# Editing a minibinder against a TusA family sulfurtransferase

The site on this target, a sulfurtransferase of the TusA family, mixes exposed hydrophobic side chains with acidic and basic ones. A binder has to cover the greasy surface while leaving the neighbouring charges either paired or in contact with water. All structures and binding outcomes here come from computation, not from measurement.

Target sequence: MSPTETDPASSAGHPRPASPAPAADAATVTLLDNRATPCAVGLIRAARLMKTLAPGDVLEILSRDRFAPMEVPLWAETDGHVVELKEQVGTWPRVHWRFRIRHGQN

Starting minibinder, 78 residues: NNEEEEKQMKKAMVEIKKVEKDAEEALESGSEPPIDIAIKSRRRLERIIAKYPKAEYRVARTAMKYRIQIAKLVEAYL

In silico complex, binder last:
Amino acid sequence: MSPTETDPASSAGHPRPASPAPAADAATVTLLDNRATPCAVGLIRAARLMKTLAPGDVLEILSRDRFAPMEVPLWAETDGHVVELKEQVGTWPRVHWRFRIRHGQN
Amino acid sequence: NNEEEEKQMKKAMVEIKKVEKDAEEALESGSEPPIDIAIKSRRRLERIIAKYPKAEYRVARTAMKYRIQIAKLVEAYL
Repeated sequence: MSPTETDPASSAGHPRPASPAPAADAATVTLLDNRATPCAVGLIRAARLMKTLAPGDVLEILSRDRFAPMEVPLWAETDGHVVELKEQVGTWPRVHWRFRIRHGQN
Repeated sequence: NNEEEEKQMKKAMVEIKKVEKDAEEALESGSEPPIDIAIKSRRRLERIIAKYPKAEYRVARTAMKYRIQIAKLVEAYL
């Protein structure tokens, strides 16, 4: 699991002679940096941006909201998306949350 | 011990539902900008979470579910 996921075809920093399965690994990752956004606005931004993405695309969300680790997964579940990553980044007191939410088929 | 948690959860639920109802009414009336309604509603929900520490996890989880519903309502008015 982690070895193949930690080595996505697009992340190797080498010259690209071939991408054996670029369509499967070519899902778009869009970044939404909510670390400076008011919490109430940040979720609305995420929901609106997700609506512009295609099924299988990934929305990456950064947040300093202390409720994000509860709210973001609940939102994703409610809208039929898949939480692929939820991690805290950095060291106290400079920490934030990072999520990767894959667009569901709805 | 669990009795106090249940009492606090019941009280919190009443207050959380009122936040949603007030947000719906404000949106329908057009009396405030929709973004301001979202901001005020989130602040009210955070205060409710802090008010009921014996049921903090359950209150927080429920409050966030209602916050998501309010955000969806607000988005429809943007």

Each candidate is built on the reference, the best design so far, and compared with it.

## A38L

The A38L variant's predicted affinity is far lower than that of the starting reference. Binder Ala38 only grazes target Ala40 and Ile44, whereas leucine packs against both. However, binder Arg42 loses its salt bridge to target Glu71, and packing elsewhere on target Leu43 and Ile44 thins, suggesting that the bulk unsettles its neighbours.

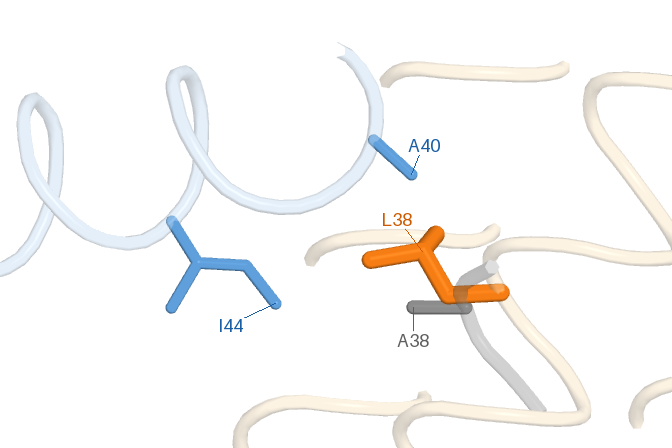
A38L beside target Ala40 and Ile44, with the old side chain gray, the new one orange and target residues blue. The close-ups each come from a single predicted structure, whose polar contacts are dashed; the text goes by what most predictions agree on, which may be fewer bonds.

## I49V

In the I49V variant, modelled recognition of the target is much poorer than in the reference. Binder Ile49 rests against target Phe67. With the shorter valine, no reliable bound arrangement emerges, so the cause is uncertain.

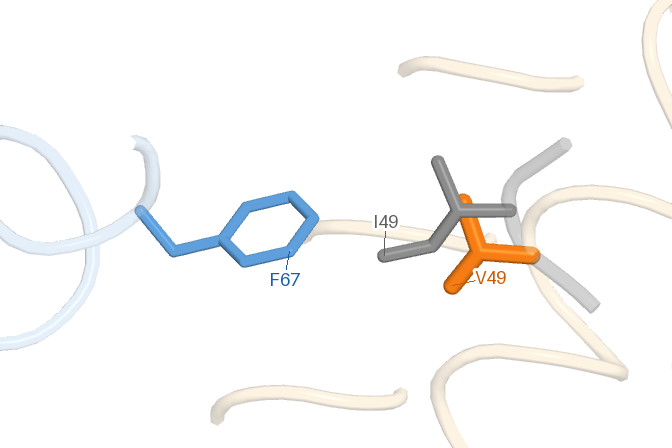
I49V beside target Phe67.

## A12G+E75D

Carrying A12G+E75D, the design is expected to bind more strongly, and it becomes the reference. Binder position 12 has no lasting target contact before or after. Binder Glu75 pairs with target Lys51, while Asp75 pairs with target Arg48, still packs against it and adds contact with Ile44. The shorter acid is the likelier contributor, but neither edit is tested alone.

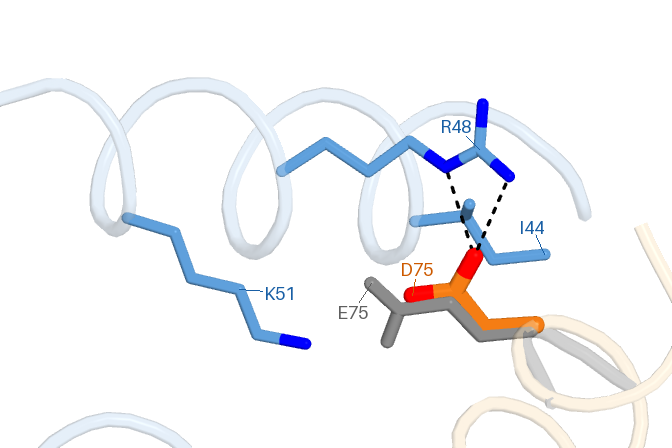
E75D with target Ile44, Arg48 and Lys51, the old binder overlaid on the new pose.

## A60V+I68V

The computed affinity of A60V+I68V falls far below the reference's. Binder Val60 keeps alanine's contact with target Met70 and also reaches Phe67. Binder Val68, like isoleucine, touches target Leu43, Leu74 and Trp75. Crowding at 60 or looser packing at 68 could be responsible.

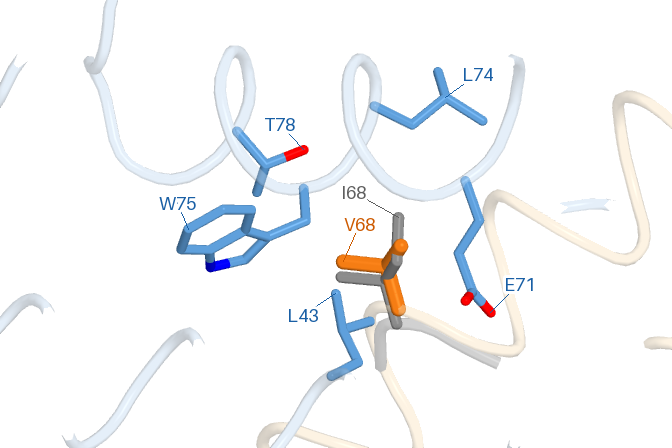
I68V among target Leu43, Glu71, Leu74, Trp75 and Thr78.

## I39V

With I39V, predicted recognition is about equal to that of the reference, which stays. Binder Ile39 packs against target Ala40 and valine merely brushes it, so this contact seems to contribute little.

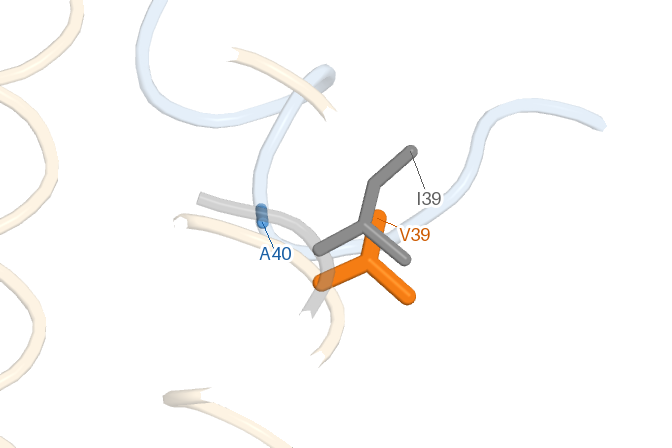
I39V beside target Ala40.

## I49P

Carrying I49P, the candidate is modelled as a far weaker binder than the reference. Binder position 49 lets go of target Phe67, binder Tyr57 and Ala60 leave target Met70, and binder Arg67 loses its hydrogen bond to the target's Cys39 backbone. Proline, lacking a backbone NH, may distort the binder's second helix.

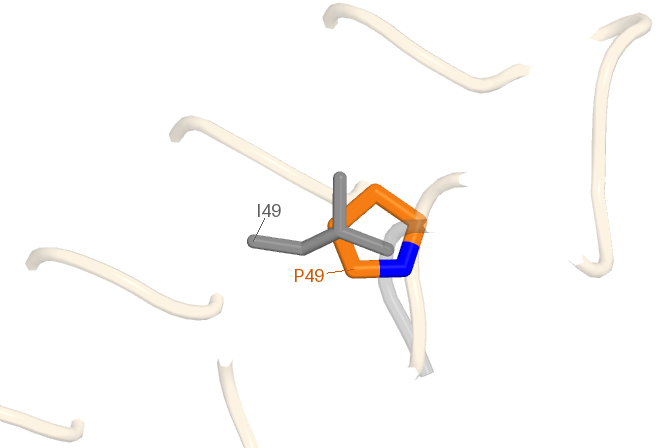
I49P, with the old binder overlaid on the new pose and no target residue near enough to draw.

## E25K

The E25K variant's predicted affinity roughly matches the reference's, and the edit is not kept. Binder position 25, in the first helix, has no steady target contact with either charge, which probably explains the indifference.

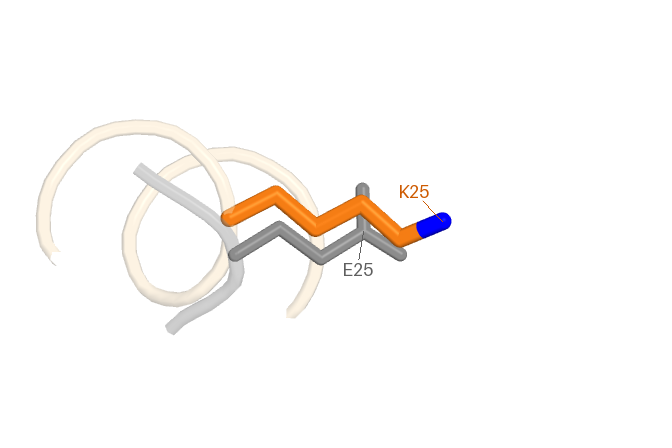
E25K, with no target residue near enough to draw.

## D75V

In the D75V variant, computed recognition is poorer than in the reference. Binder Val75 still lies against target Ile44 and Arg48 but cannot form the salt bridge. A new contact between binder Ala71 and target Leu43 apparently does not make up for the missing charge.

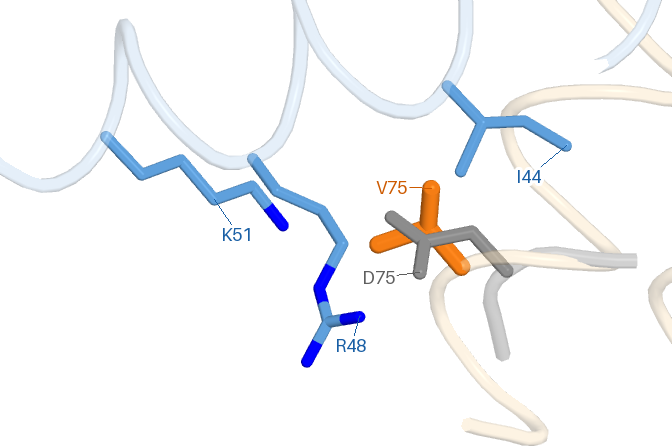
D75V with target Ile44, Arg48 and Lys51.

## E46Q

Carrying E46Q, the design is expected to bind far more weakly than the reference. Both glutamate and glutamine at binder position 46 lie against target Phe67. The edit removes a charge with little change in shape, but the contacts do not explain the drop.

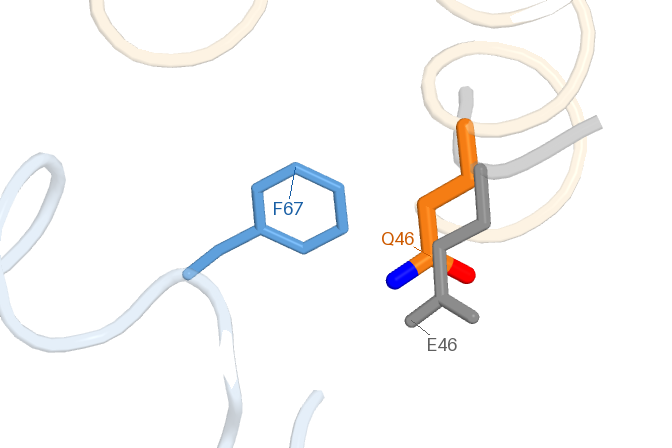
E46Q beside target Phe67.

## E46F+R61F

The modelled affinity of E46F+R61F is much lower than the reference's. Binder positions 46 and 61 keep their respective partners, target Phe67 and Leu74, but binder Ile49 and Tyr57 lose theirs, target Phe67 and Met70. Either new ring might disturb this patch, as might the loss of either charge.

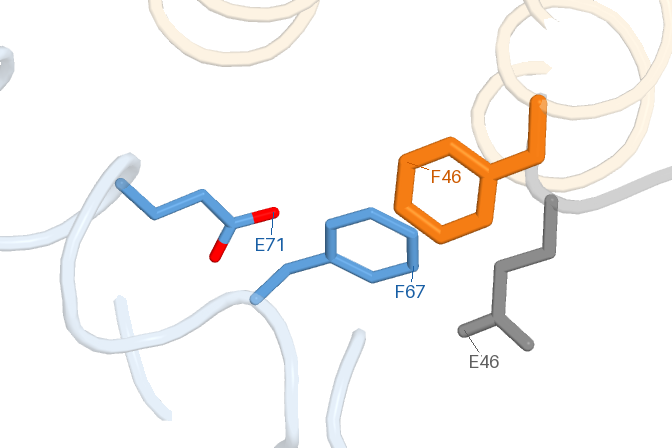
E46F with target Phe67 and Glu71.

## R67F+A71M

In R67F+A71M, predicted recognition is about level with the reference, so neither edit is kept. Binder Phe67 retains packing against target Ala40 and Leu43 but gives up arginine's hydrogen bonds to the target's Cys39 and Ala40 backbone and its salt bridge to Glu71. Binder Met71 packs against target Leu43, Ile44 and Ala47, where alanine hardly reaches. With other contacts shifting too, gains and losses may cancel.

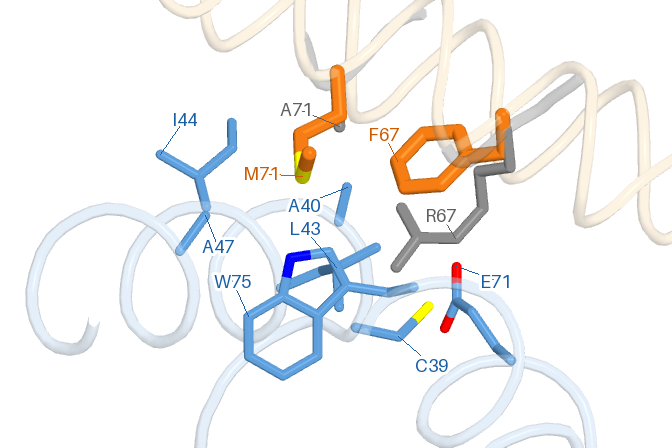
R67F+A71M with target Cys39, Ala40, Leu43, Ile44, Ala47, Glu71 and Trp75.

## E46H

Carrying E46H, the candidate is computed to be a much weaker binder than the reference. Histidine still touches target Phe67, but the change seems to spread. Binder Arg42 loses its salt bridge to target Glu71, and target Ala40 loses both packing from binder Ile39 and a hydrogen bond from binder Arg67.

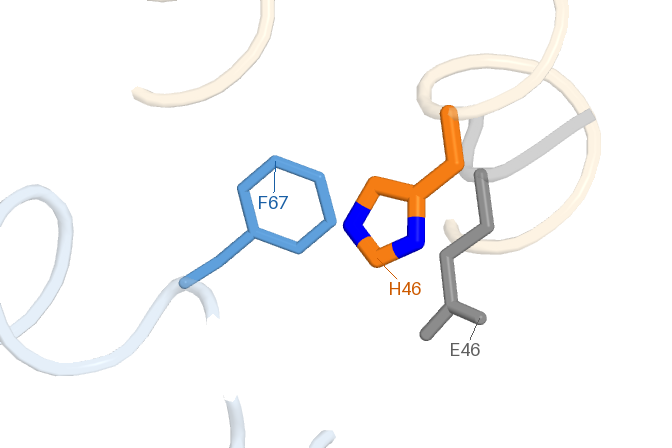
E46H beside target Phe67.

## A60N

The A60N variant's predicted affinity is far below the reference's. Like valine earlier, binder Asn60 touches target Phe67 as well as Met70. Both larger residues appear in poor candidates despite their different polarity, which suggests that space here is tight.

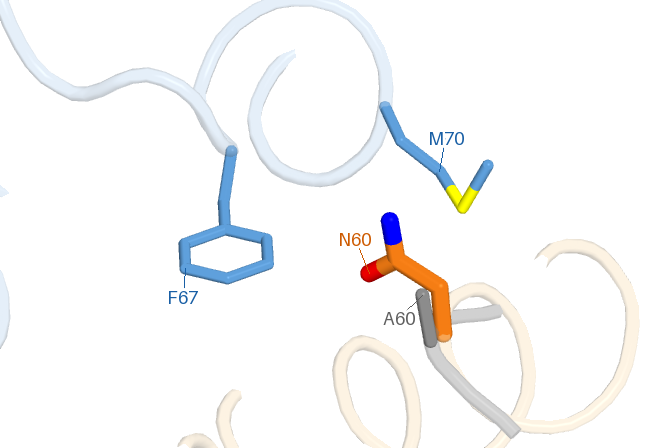
A60N with target Phe67 and Met70.

## E46A+I68F

With E46A+I68F, modelled recognition is far poorer than in the reference. Beforehand, binder Glu46 touches target Phe67, and binder Ile68 touches target Leu43, Leu74 and Trp75. The variant cannot be placed reliably on the target, so its contacts are unknown. Losing Glu46 may be enough, though the ring at 68 could also interfere.

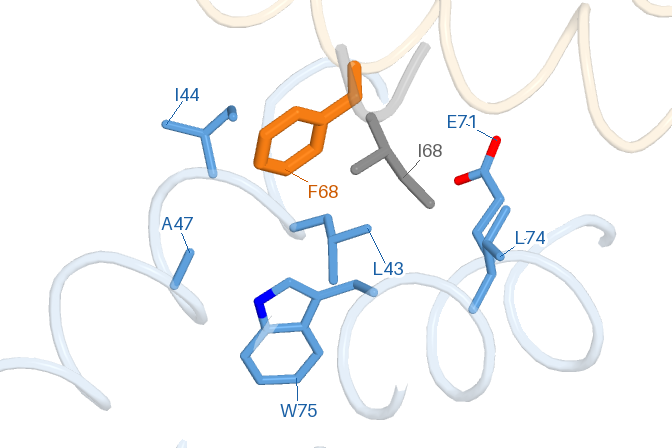
I68F among target Leu43, Ile44, Ala47, Glu71, Leu74 and Trp75.

## R67Y

Carrying R67Y, the design is predicted to be a stronger binder and becomes the reference. Binder Tyr67 gives up arginine's links to target Cys39 and Glu71, but still packs against Ala40 and Leu43 and hydrogen-bonds to the Ala40 backbone. A ring with a hydroxyl plausibly suits this mix of nonpolar side chains and exposed backbone. Phenylalanine, tried only alongside A71M, lacks that bond.

Elsewhere, binder Asp75 adds a salt bridge to target Lys51, binder Ile39 moves from target Ala40 to Val41, and binder Glu46 approaches the like charge of target Asp65.

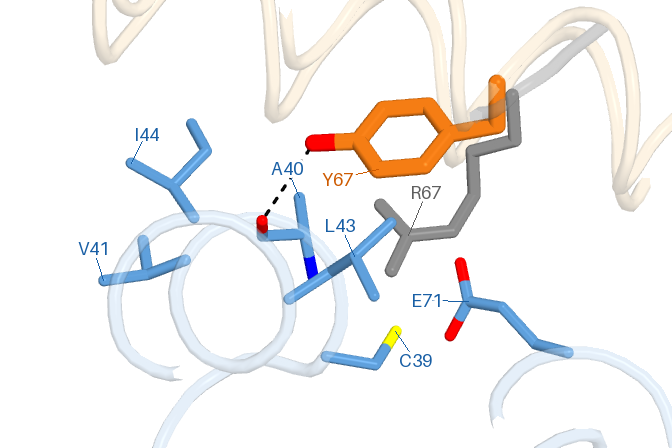
R67Y with target Cys39, Ala40, Val41, Leu43, Ile44 and Glu71.

## R61N

The R61N variant's computed affinity is about the same as that of the reference, which stands. Binder Arg61 leans on target Leu74, whereas asparagine touches Met70 instead, seemingly an even trade.

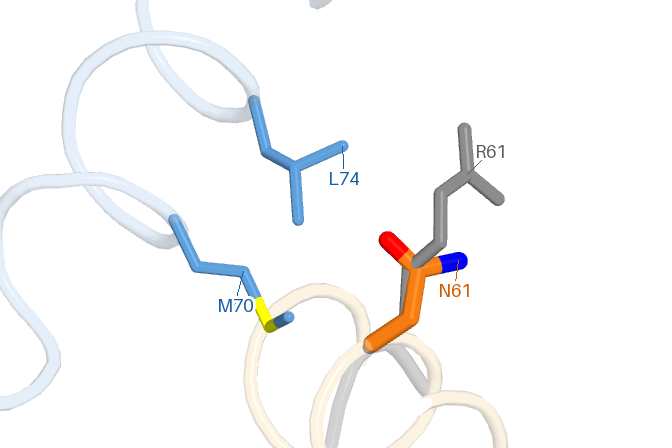
R61N with target Met70 and Leu74.

## R42W+I68V

In R42W+I68V, expected recognition is poorer than in the reference. Binder Trp42 spreads over target Cys39, Ala40, Asp65, Phe67 and Glu71, but forfeits arginine's salt bridges to the acids. Binder Val68 keeps target Leu74 and Trp75 and adds Thr78. Covering acids without pairing them is a plausible cost, although the valine may share the blame.

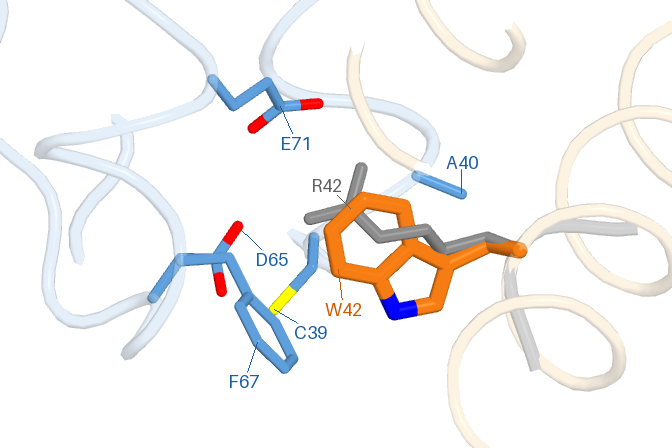
R42W with target Cys39, Ala40, Asp65, Phe67 and Glu71.

## A12G+R67Y+E75D

The best design overall carries A12G+R67Y+E75D. It is predicted to bind far better than the start, with a confidently modelled interface.

Final sequence: NNEEEEKQMKKGMVEIKKVEKDAEEALESGSEPPIDIAIKSRRRLERIIAKYPKAEYRVARTAMKYYIQIAKLVDAYL

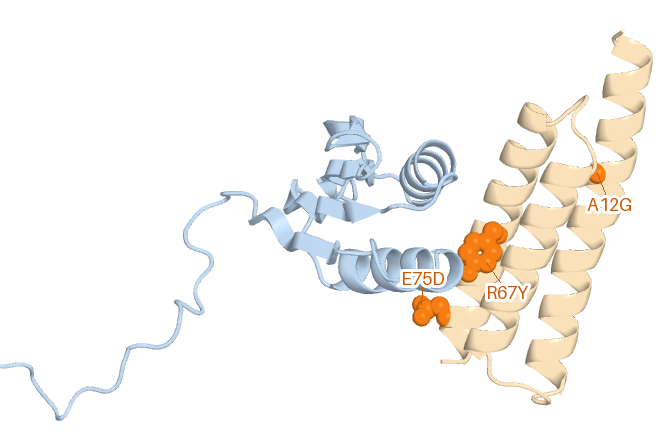
The final complex, with the target pale blue, the binder pale orange and the side chains changed by A12G+R67Y+E75D as orange spheres.

## What this target wants

The predictions favor a hydrophobic centre, built from the binder's second and third helices, with paired charges around it. Binder Ile49, Tyr57, Met64, Ile68 and a small Ala60 cover the patch formed by target Phe67, Met70, Leu74 and Trp75. Tyrosine at binder position 67 combines packing with a hydrogen bond to the target's Ala40 backbone.

Among the binder's charges, the predictions favor Asp75 facing target Arg48 and Lys51 and, less certainly, Arg42 facing target Asp65 and Glu71. They also favor keeping binder Glu46: every candidate that replaces it fares far worse, though the reason is unclear and all precede R67Y.

The binder edits to avoid are added bulk at 38 or 60, valine or proline at 49, and loss of the acid at 46 or 75. Replacements at 68 appear only in poorer candidates, but never alone. Positions 25, 39 and 61 tolerate the single edits tried, with no predicted gain.